Student: The target is the bacterial protein ApaG: MKALFSHALTTGPVTVRVSVSYLPEQSEPQRGRWFWAYHVRIENEGDQPVQLLTRRWIITDARGARHSVEGEGVVGEQPVIQPGASYDYVSGCPLATTSGAMQGSYRMVGADGVTFDVAIPHFALIAPAVET

The starting nanobody is: QVQLVESVGGLVQPGDSLRLSCAASGPTSRIFLMAWFRQVPGKEREFVSHIITSDMIFYADSVEGRFTISRDSAKRTVYLQMNTLAPEDTAAYYCAALEGIEGSIENPSTYDSWGQGTLVTVSS

Co-folded model of the target and the binder:
Amino acid sequence: MKALFSHALTTGPVTVRVSVSYLPEQSEPQRGRWFWAYHVRIENEGDQPVQLLTRRWIITDARGARHSVEGEGVVGEQPVIQPGASYDYVSGCPLATTSGAMQGSYRMVGADGVTFDVAIPHFALIAPAVET
Amino acid sequence: QVQLVESVGGLVQPGDSLRLSCAASGPTSRIFLMAWFRQVPGKEREFVSHIITSDMIFYADSVEGRFTISRDSAKRTVYLQMNTLAPEDTAAYYCAALEGIEGSIENPSTYDSWGQGTLVTVSS
């Protein structure tokens, strides 16, 4: 019954699940561009609402170059996730190499107004081999 | 502009199956994912399923195990196989497409293109 989420991490009452897939139609290997989609599910198994405030991603390519992306919300939203509910979004990541990785965190706020960080599981970005 | 055309729905009995299709045309290379929604009159559109690739598919809990989303190899047509239909599945079914590189899956406002909808009626 799992929705093919191969990566998960739990921080307190919040579980972050990630599924990742290479998108050949959005990629241009002859121009050094490889593209992946990732689907994030954020589950609140606690008894209080939590709100996602900010995201922080660390993106690493195969040459060891890394950079971070930070910003308010995800996909233009700062969702409030009710007890027992979940929130799903998709996004994409381009790399200039055939492989790399992503990891990060969300800053959340609970009903008591206290902020806390929720870990995003590390996941690899791997383009399939193109050998005949 | 991306345009979407759903197949004809139908009137079926409880326990029957029905297959819907959605053909995409125009700049289809801009499509990030395709989805199905449904709407009962007087209610908001409800997420049913989406597909990005054959390996990245998601279903609403209410249809998981009964409905299967798929696409052809050219990625111009998406199908929704609906098995074990029940009266609560009666709705207008809409195909939707999300362009760009990101969006909130269950929020209808995130989707850029919509079909005109097709009615599926499961008699009670």

Where is the site?

Tutor: Mostly on ApaG's strands, including Y87 to G92, plus nearby loops and a short helix. The structures and binding effects are plausible, but computed rather than measured. Numbering is sequential, not an antibody scheme. In each contact we name, the binder's residue comes first and the target's follow.

Student: Take F to H at position 58 and I to T at 101. F58 touches H39, R41 and D88; I101 meets F35 and G92.

Tutor: Predicted affinity increases, making this mutant the incumbent, the design to beat. H58 hydrogen-bonds to R41, which may help, while T101 keeps the old contacts. Neither substitution is isolated.

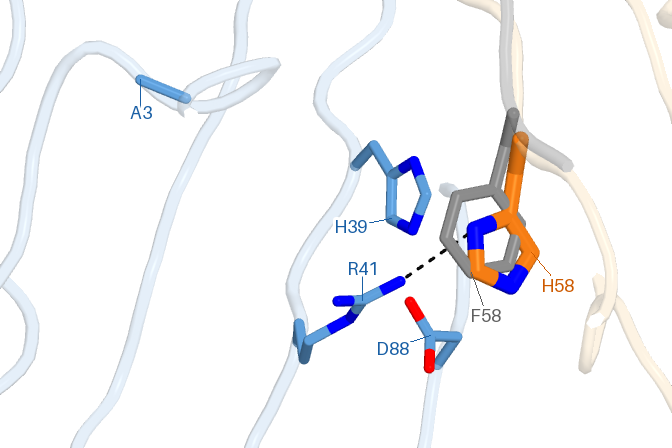
F to H at 58 near H39, R41 and D88, with the old side chain gray, the new orange and the target blue. In every panel, a dashed line is a polar contact in that particular model; the text follows the consensus of the predictions, so the two can differ.

Student: What about F to M at 32 and S to L at 104? F32 lies against L23, A37 and V90; S104 hydrogen-bonds to Y87.

Tutor: Predicted binding is greatly reduced. M32 touches A37 and S91. L104 contacts V75, E77 and Y87 but lacks a hydroxyl, and neighboring I105 loses its backbone bond to D88, suggesting a displaced loop.

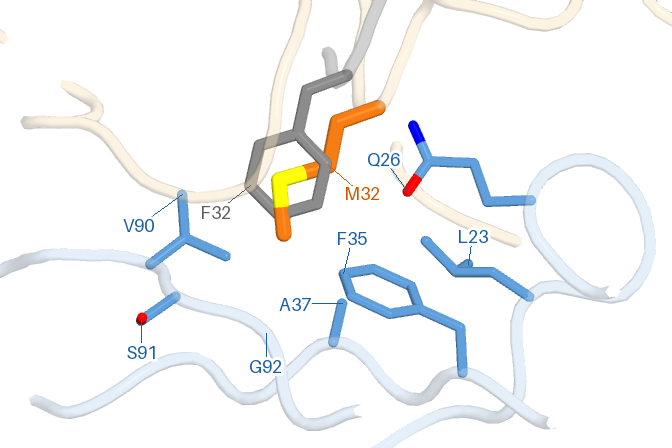
F to M at 32, near L23, A37 and V90.

Student: And I to Y at 57, G to W at 103, S to N at 104 and I to R at 105? I57 grazes L4; the others hydrogen-bond to V90, Y87 and D88, respectively.

Tutor: This is predicted to bind far worse, with no reliable pose. Bulky side chains may disrupt CDR3's pairing with the target strand.

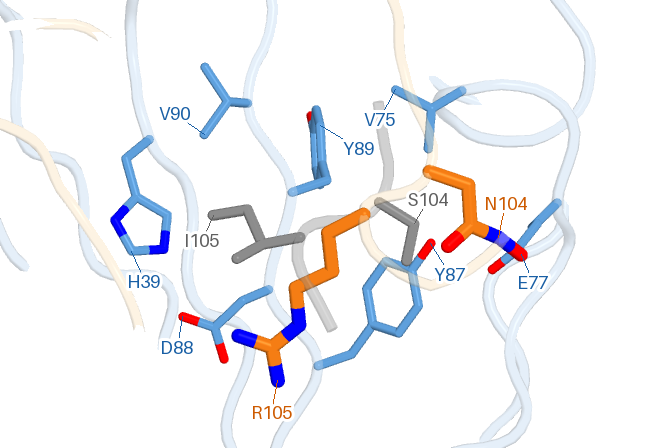
S to N at 104 and I to R at 105, near Y87 and D88.

Student: I to V at 52 and E to L at 102? I52 contacts L23, A37 and V90; E102 touches V75 and hydrogen-bonds to S91.

Tutor: Predicted affinity is much lower. V52 reaches only L23, and L102 keeps the packing without the hydrogen bond. Either loss could matter.

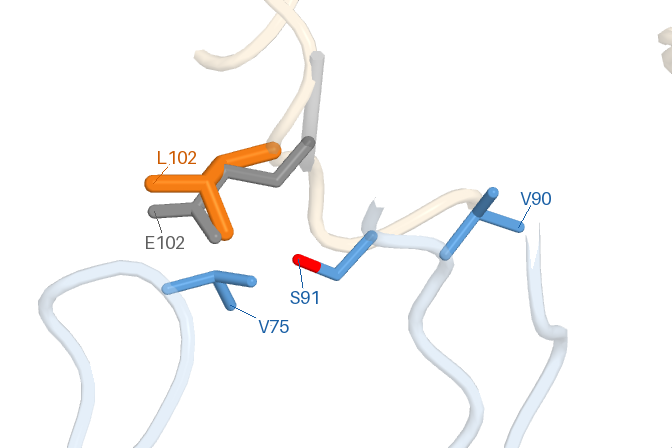
E to L at 102, beside V75 and S91.

Student: Consider F to R at 32, H to F at 58, G to V at 103 and I to V at 105. F32 covers L23, A37 and V90, H58 bonds to R41, and G103 and I105 pair with the V90 and D88 backbones.

Tutor: Together they are predicted to strengthen binding and are carried forward. R32 hydrogen-bonds to Q26 and touches F35, F58 again packs against R41 and D88, and both valines keep the backbone bonds, with V103 adding packing against V90. These gains may outweigh T101's lost bond to G92.

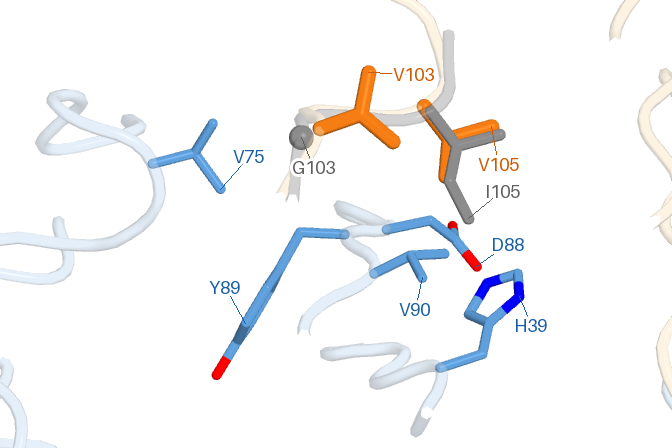
I to V at 105 and G to V at 103, along D88, Y89 and V90.

Student: R to S at 32 and S to Y at 104? R32 holds Q26 and F35; S104 now bonds to both E77 and Y87.

Tutor: Predicted affinity decreases sharply. S32 hardly reaches Q26, and Y104 touches E77 and Y87 without hydrogen bonds. Serine seems too short at 32, tyrosine too long at 104.

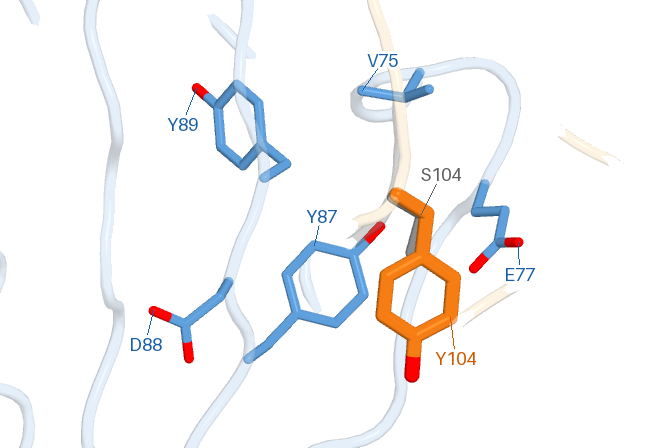
S to Y at 104, near E77 and Y87.

Student: M to S at 56 and S to P at 104? M56 rests on V20, S21, Y38 and H39; S104 has those two bonds.

Tutor: The mutant is predicted to bind much worse and cannot be placed confidently. Proline removes the hydroxyl and may distort the paired backbone, though this pair cannot separate the causes.

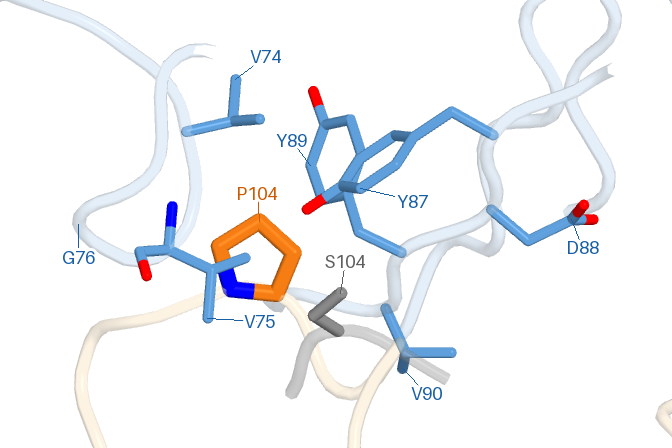
S to P at 104, overlaid on the incumbent's pose near V75 and Y87.

Student: E to N at 102 and N to D at 107? E102 bonds to S91 and the V75 backbone, N107 to E77.

Tutor: Predicted binding is strongly reduced. N102 keeps only the S91 bond of the two, and D107 puts a negative charge beside E77, probably causing repulsion.

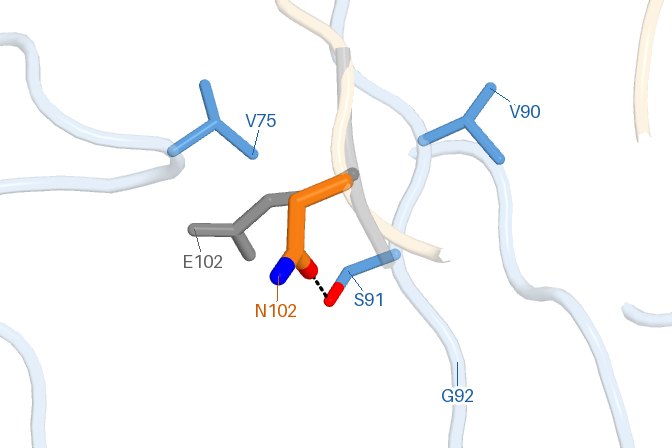
E to N at 102, near V75 and S91.

Student: R to H at 32 and V to M at 103? R32 engages Q26 and F35, V103 engages V90.

Tutor: Predicted affinity is far lower. M103 preserves the V90 contacts, while H32 packs without bonding to Q26. That loss may contribute, as may F58's lost contacts with R41 and D88.

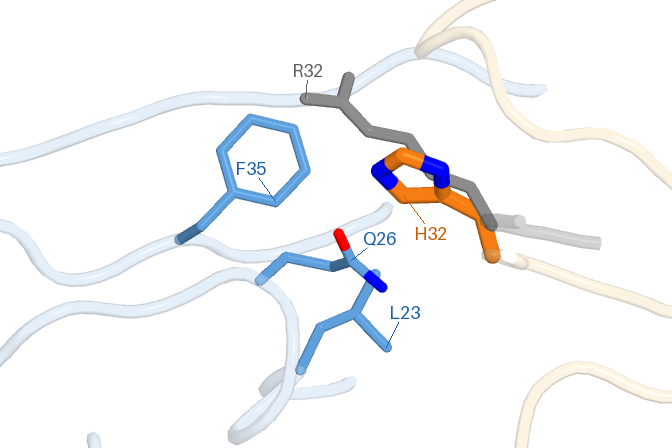
R to H at 32, beside Q26 and F35.

Student: How about R to F at 32, M to F at 56, E to P at 102 and V to P at 105? Their present partners include Q26, H39, S91 and D88, respectively.

Tutor: They are predicted to weaken binding greatly. Both phenylalanines find packing, but hydrogen bonds to Q26, V75, S91 and D88 vanish. Proline has no backbone NH to donate, which likely matters at 105.

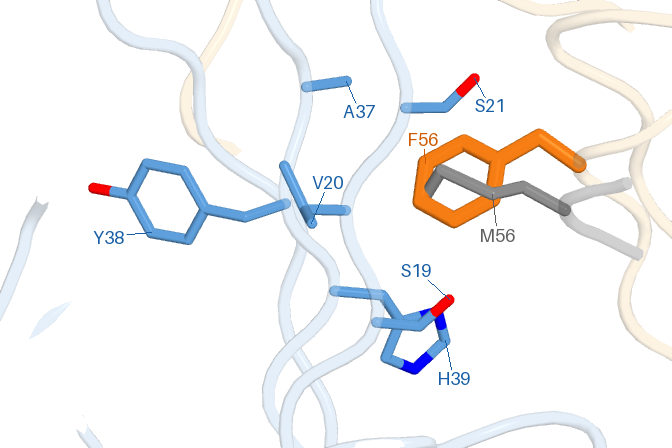
M to F at 56, near S21, Y38 and H39.

Student: L to V at 33 and E to P at 102? L33 touches V90; E102 bonds to V75 and S91.

Tutor: Predicted affinity decreases steeply, and no dependable pose emerges. Losing glutamate's hydrogen bonds is a plausible cause, as is shortening the leucine.

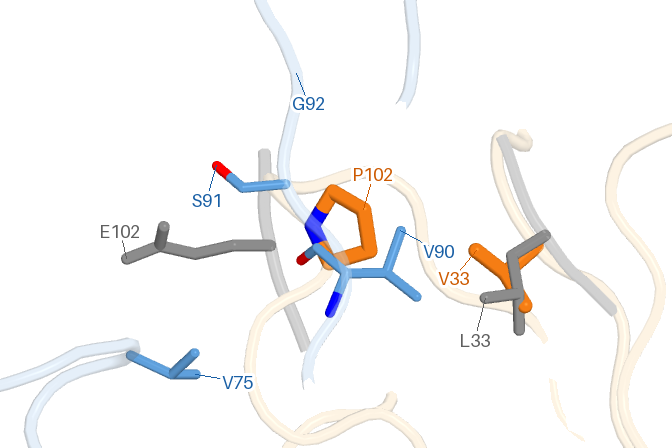
E to P at 102 and L to V at 33, overlaid on the incumbent's pose near V90 and S91.

Student: D to S at 55, T to S at 101, E to I at 102 and V to P at 105? D55 has no steady partner and T101 only brushes the strand, while E102 bonds to V75 and S91, and V105 to D88.

Tutor: Predicted binding is greatly reduced, with the pose uncertain. The substitutions at 102 and 105 are the likelier causes, since both remove bonding groups.

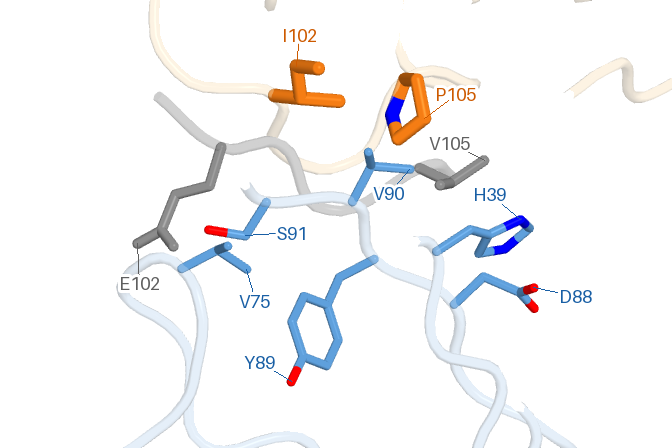
E to I at 102 and V to P at 105, near D88 and S91.

Student: S to R at 29, I to P at 52, V to T at 105 and T to A at 110? S29 meets Q26; I52, L23 and V90; V105, D88 and Y89; T110, V75.

Tutor: This mutant is predicted to bind far worse. Without a trustworthy pose, contacts cannot explain why, though proline might deform CDR2.

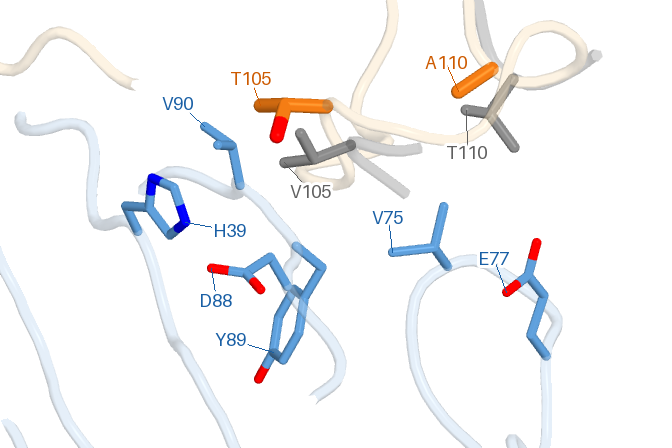
V to T at 105 and T to A at 110, overlaid on the incumbent's pose near V75 and Y89.

Student: S to F at 104 and V to H at 105? S104 sits against V75, E77 and Y87, V105 against D88 and Y89.

Tutor: Predicted affinity is much lower, and the placement is unresolved. Two rings may crowd this closely paired stretch.

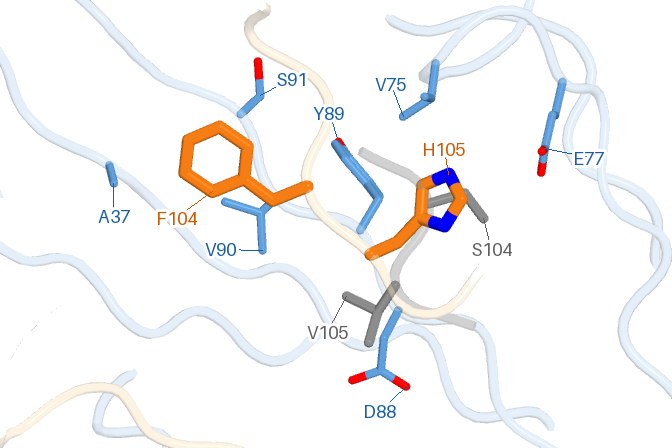
S to F at 104 and V to H at 105, overlaid on the incumbent's pose near E77 and D88.

Student: I to L at 52 and M to S at 56? I52 touches L23 and V90; M56 spans V20, S21, Y38 and H39.

Tutor: Predicted binding is improved, and this becomes the incumbent. L52 keeps L23 and S56 only skims S19 and S21, but T53 now hydrogen-bonds to Q26 and S54 to S21. CDR2 may be resettling to trade packing for polar contacts. This also points to proline as the problem in the earlier mutant carrying S56.

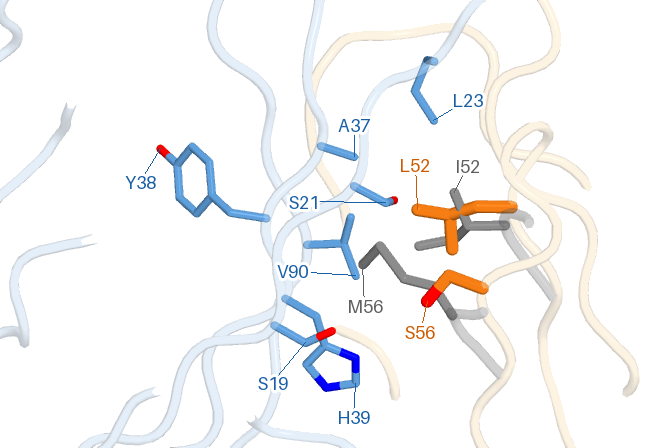
M to S at 56 and I to L at 52, near S21 and L23.

Student: S to N at 54 and N to A at 107? S54 bonds to S21, N107 to E77.

Tutor: Predicted affinity decreases. N54 keeps its bond and adds contact with L23, whereas A107 cannot bond to E77, the likelier cost.

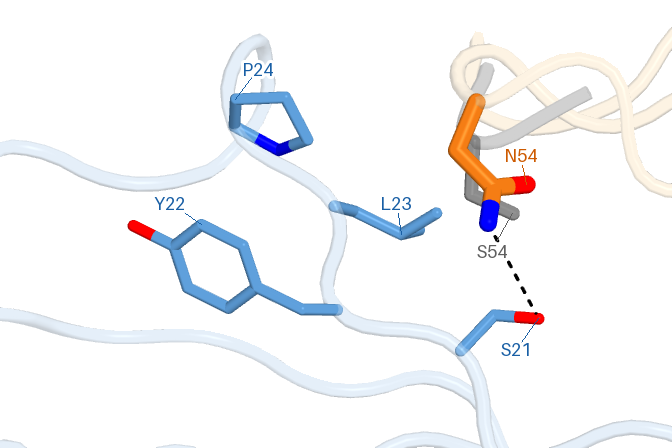
S to N at 54, beside S21 and L23.

Student: S to D at 56, I to F at 57, V to M at 103 and S to Q at 104? S56 and I57 make only glancing contacts; V103 pairs with V90, and S104 bonds to E77 and Y87.

Tutor: These are predicted to weaken binding severely, leaving no convincing pose. Glutamine may be too large for serine's niche, but the causes are entangled.

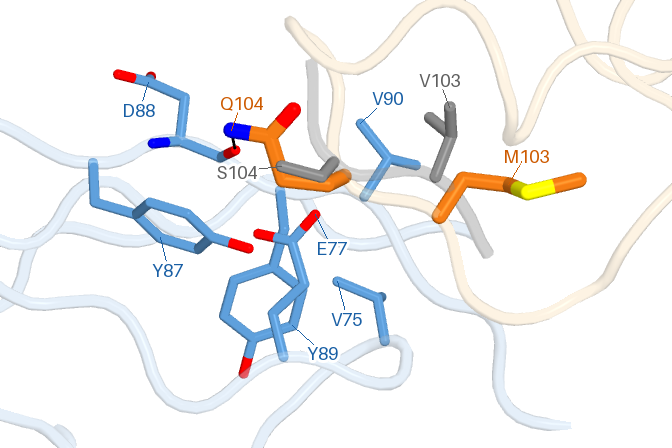
S to Q at 104 and V to M at 103, near E77, Y87 and V90.

Student: Which design comes out best?

Tutor: The incumbent, carrying R32, L52, S56, T101, V103 and V105, is predicted to bind far better than the start: QVQLVESVGGLVQPGDSLRLSCAASGPTSRIRLMAWFRQVPGKEREFVSHILTSDSIFYADSVEGRFTISRDSAKRTVYLQMNTLAPEDTAAYYCAALEGTEVSVENPSTYDSWGQGTLVTVSS

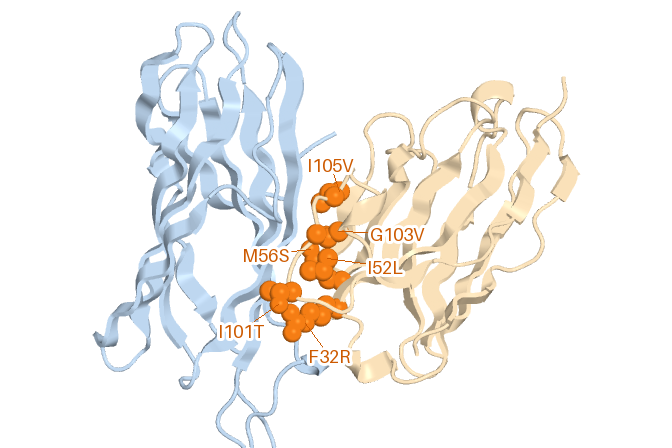
The final complex, with the target pale blue, the binder pale orange and side chains differing from the start as orange spheres.

Student: So what does ApaG want from a binder?

Tutor: The predictions favor a CDR3 whose backbone pairs with target V90 and D88, here through valines at 103 and 105. Polar side chains surround that pairing: E102 bonds to S91, a small S104 to E77 and Y87, and a neutral N107 to E77. Elsewhere they favor a long R32 against Q26 and F35, aliphatic L52 on L23, a ring at 58 against H39, and small hydroxyl residues at 53 and 54 bonding to Q26 and S21.

They disfavor proline in the contact loops, bulk at binder positions 104 and 105, replacing E102, and negative charge facing target E77. Because every mutant combines substitutions, each single-position preference remains an inference.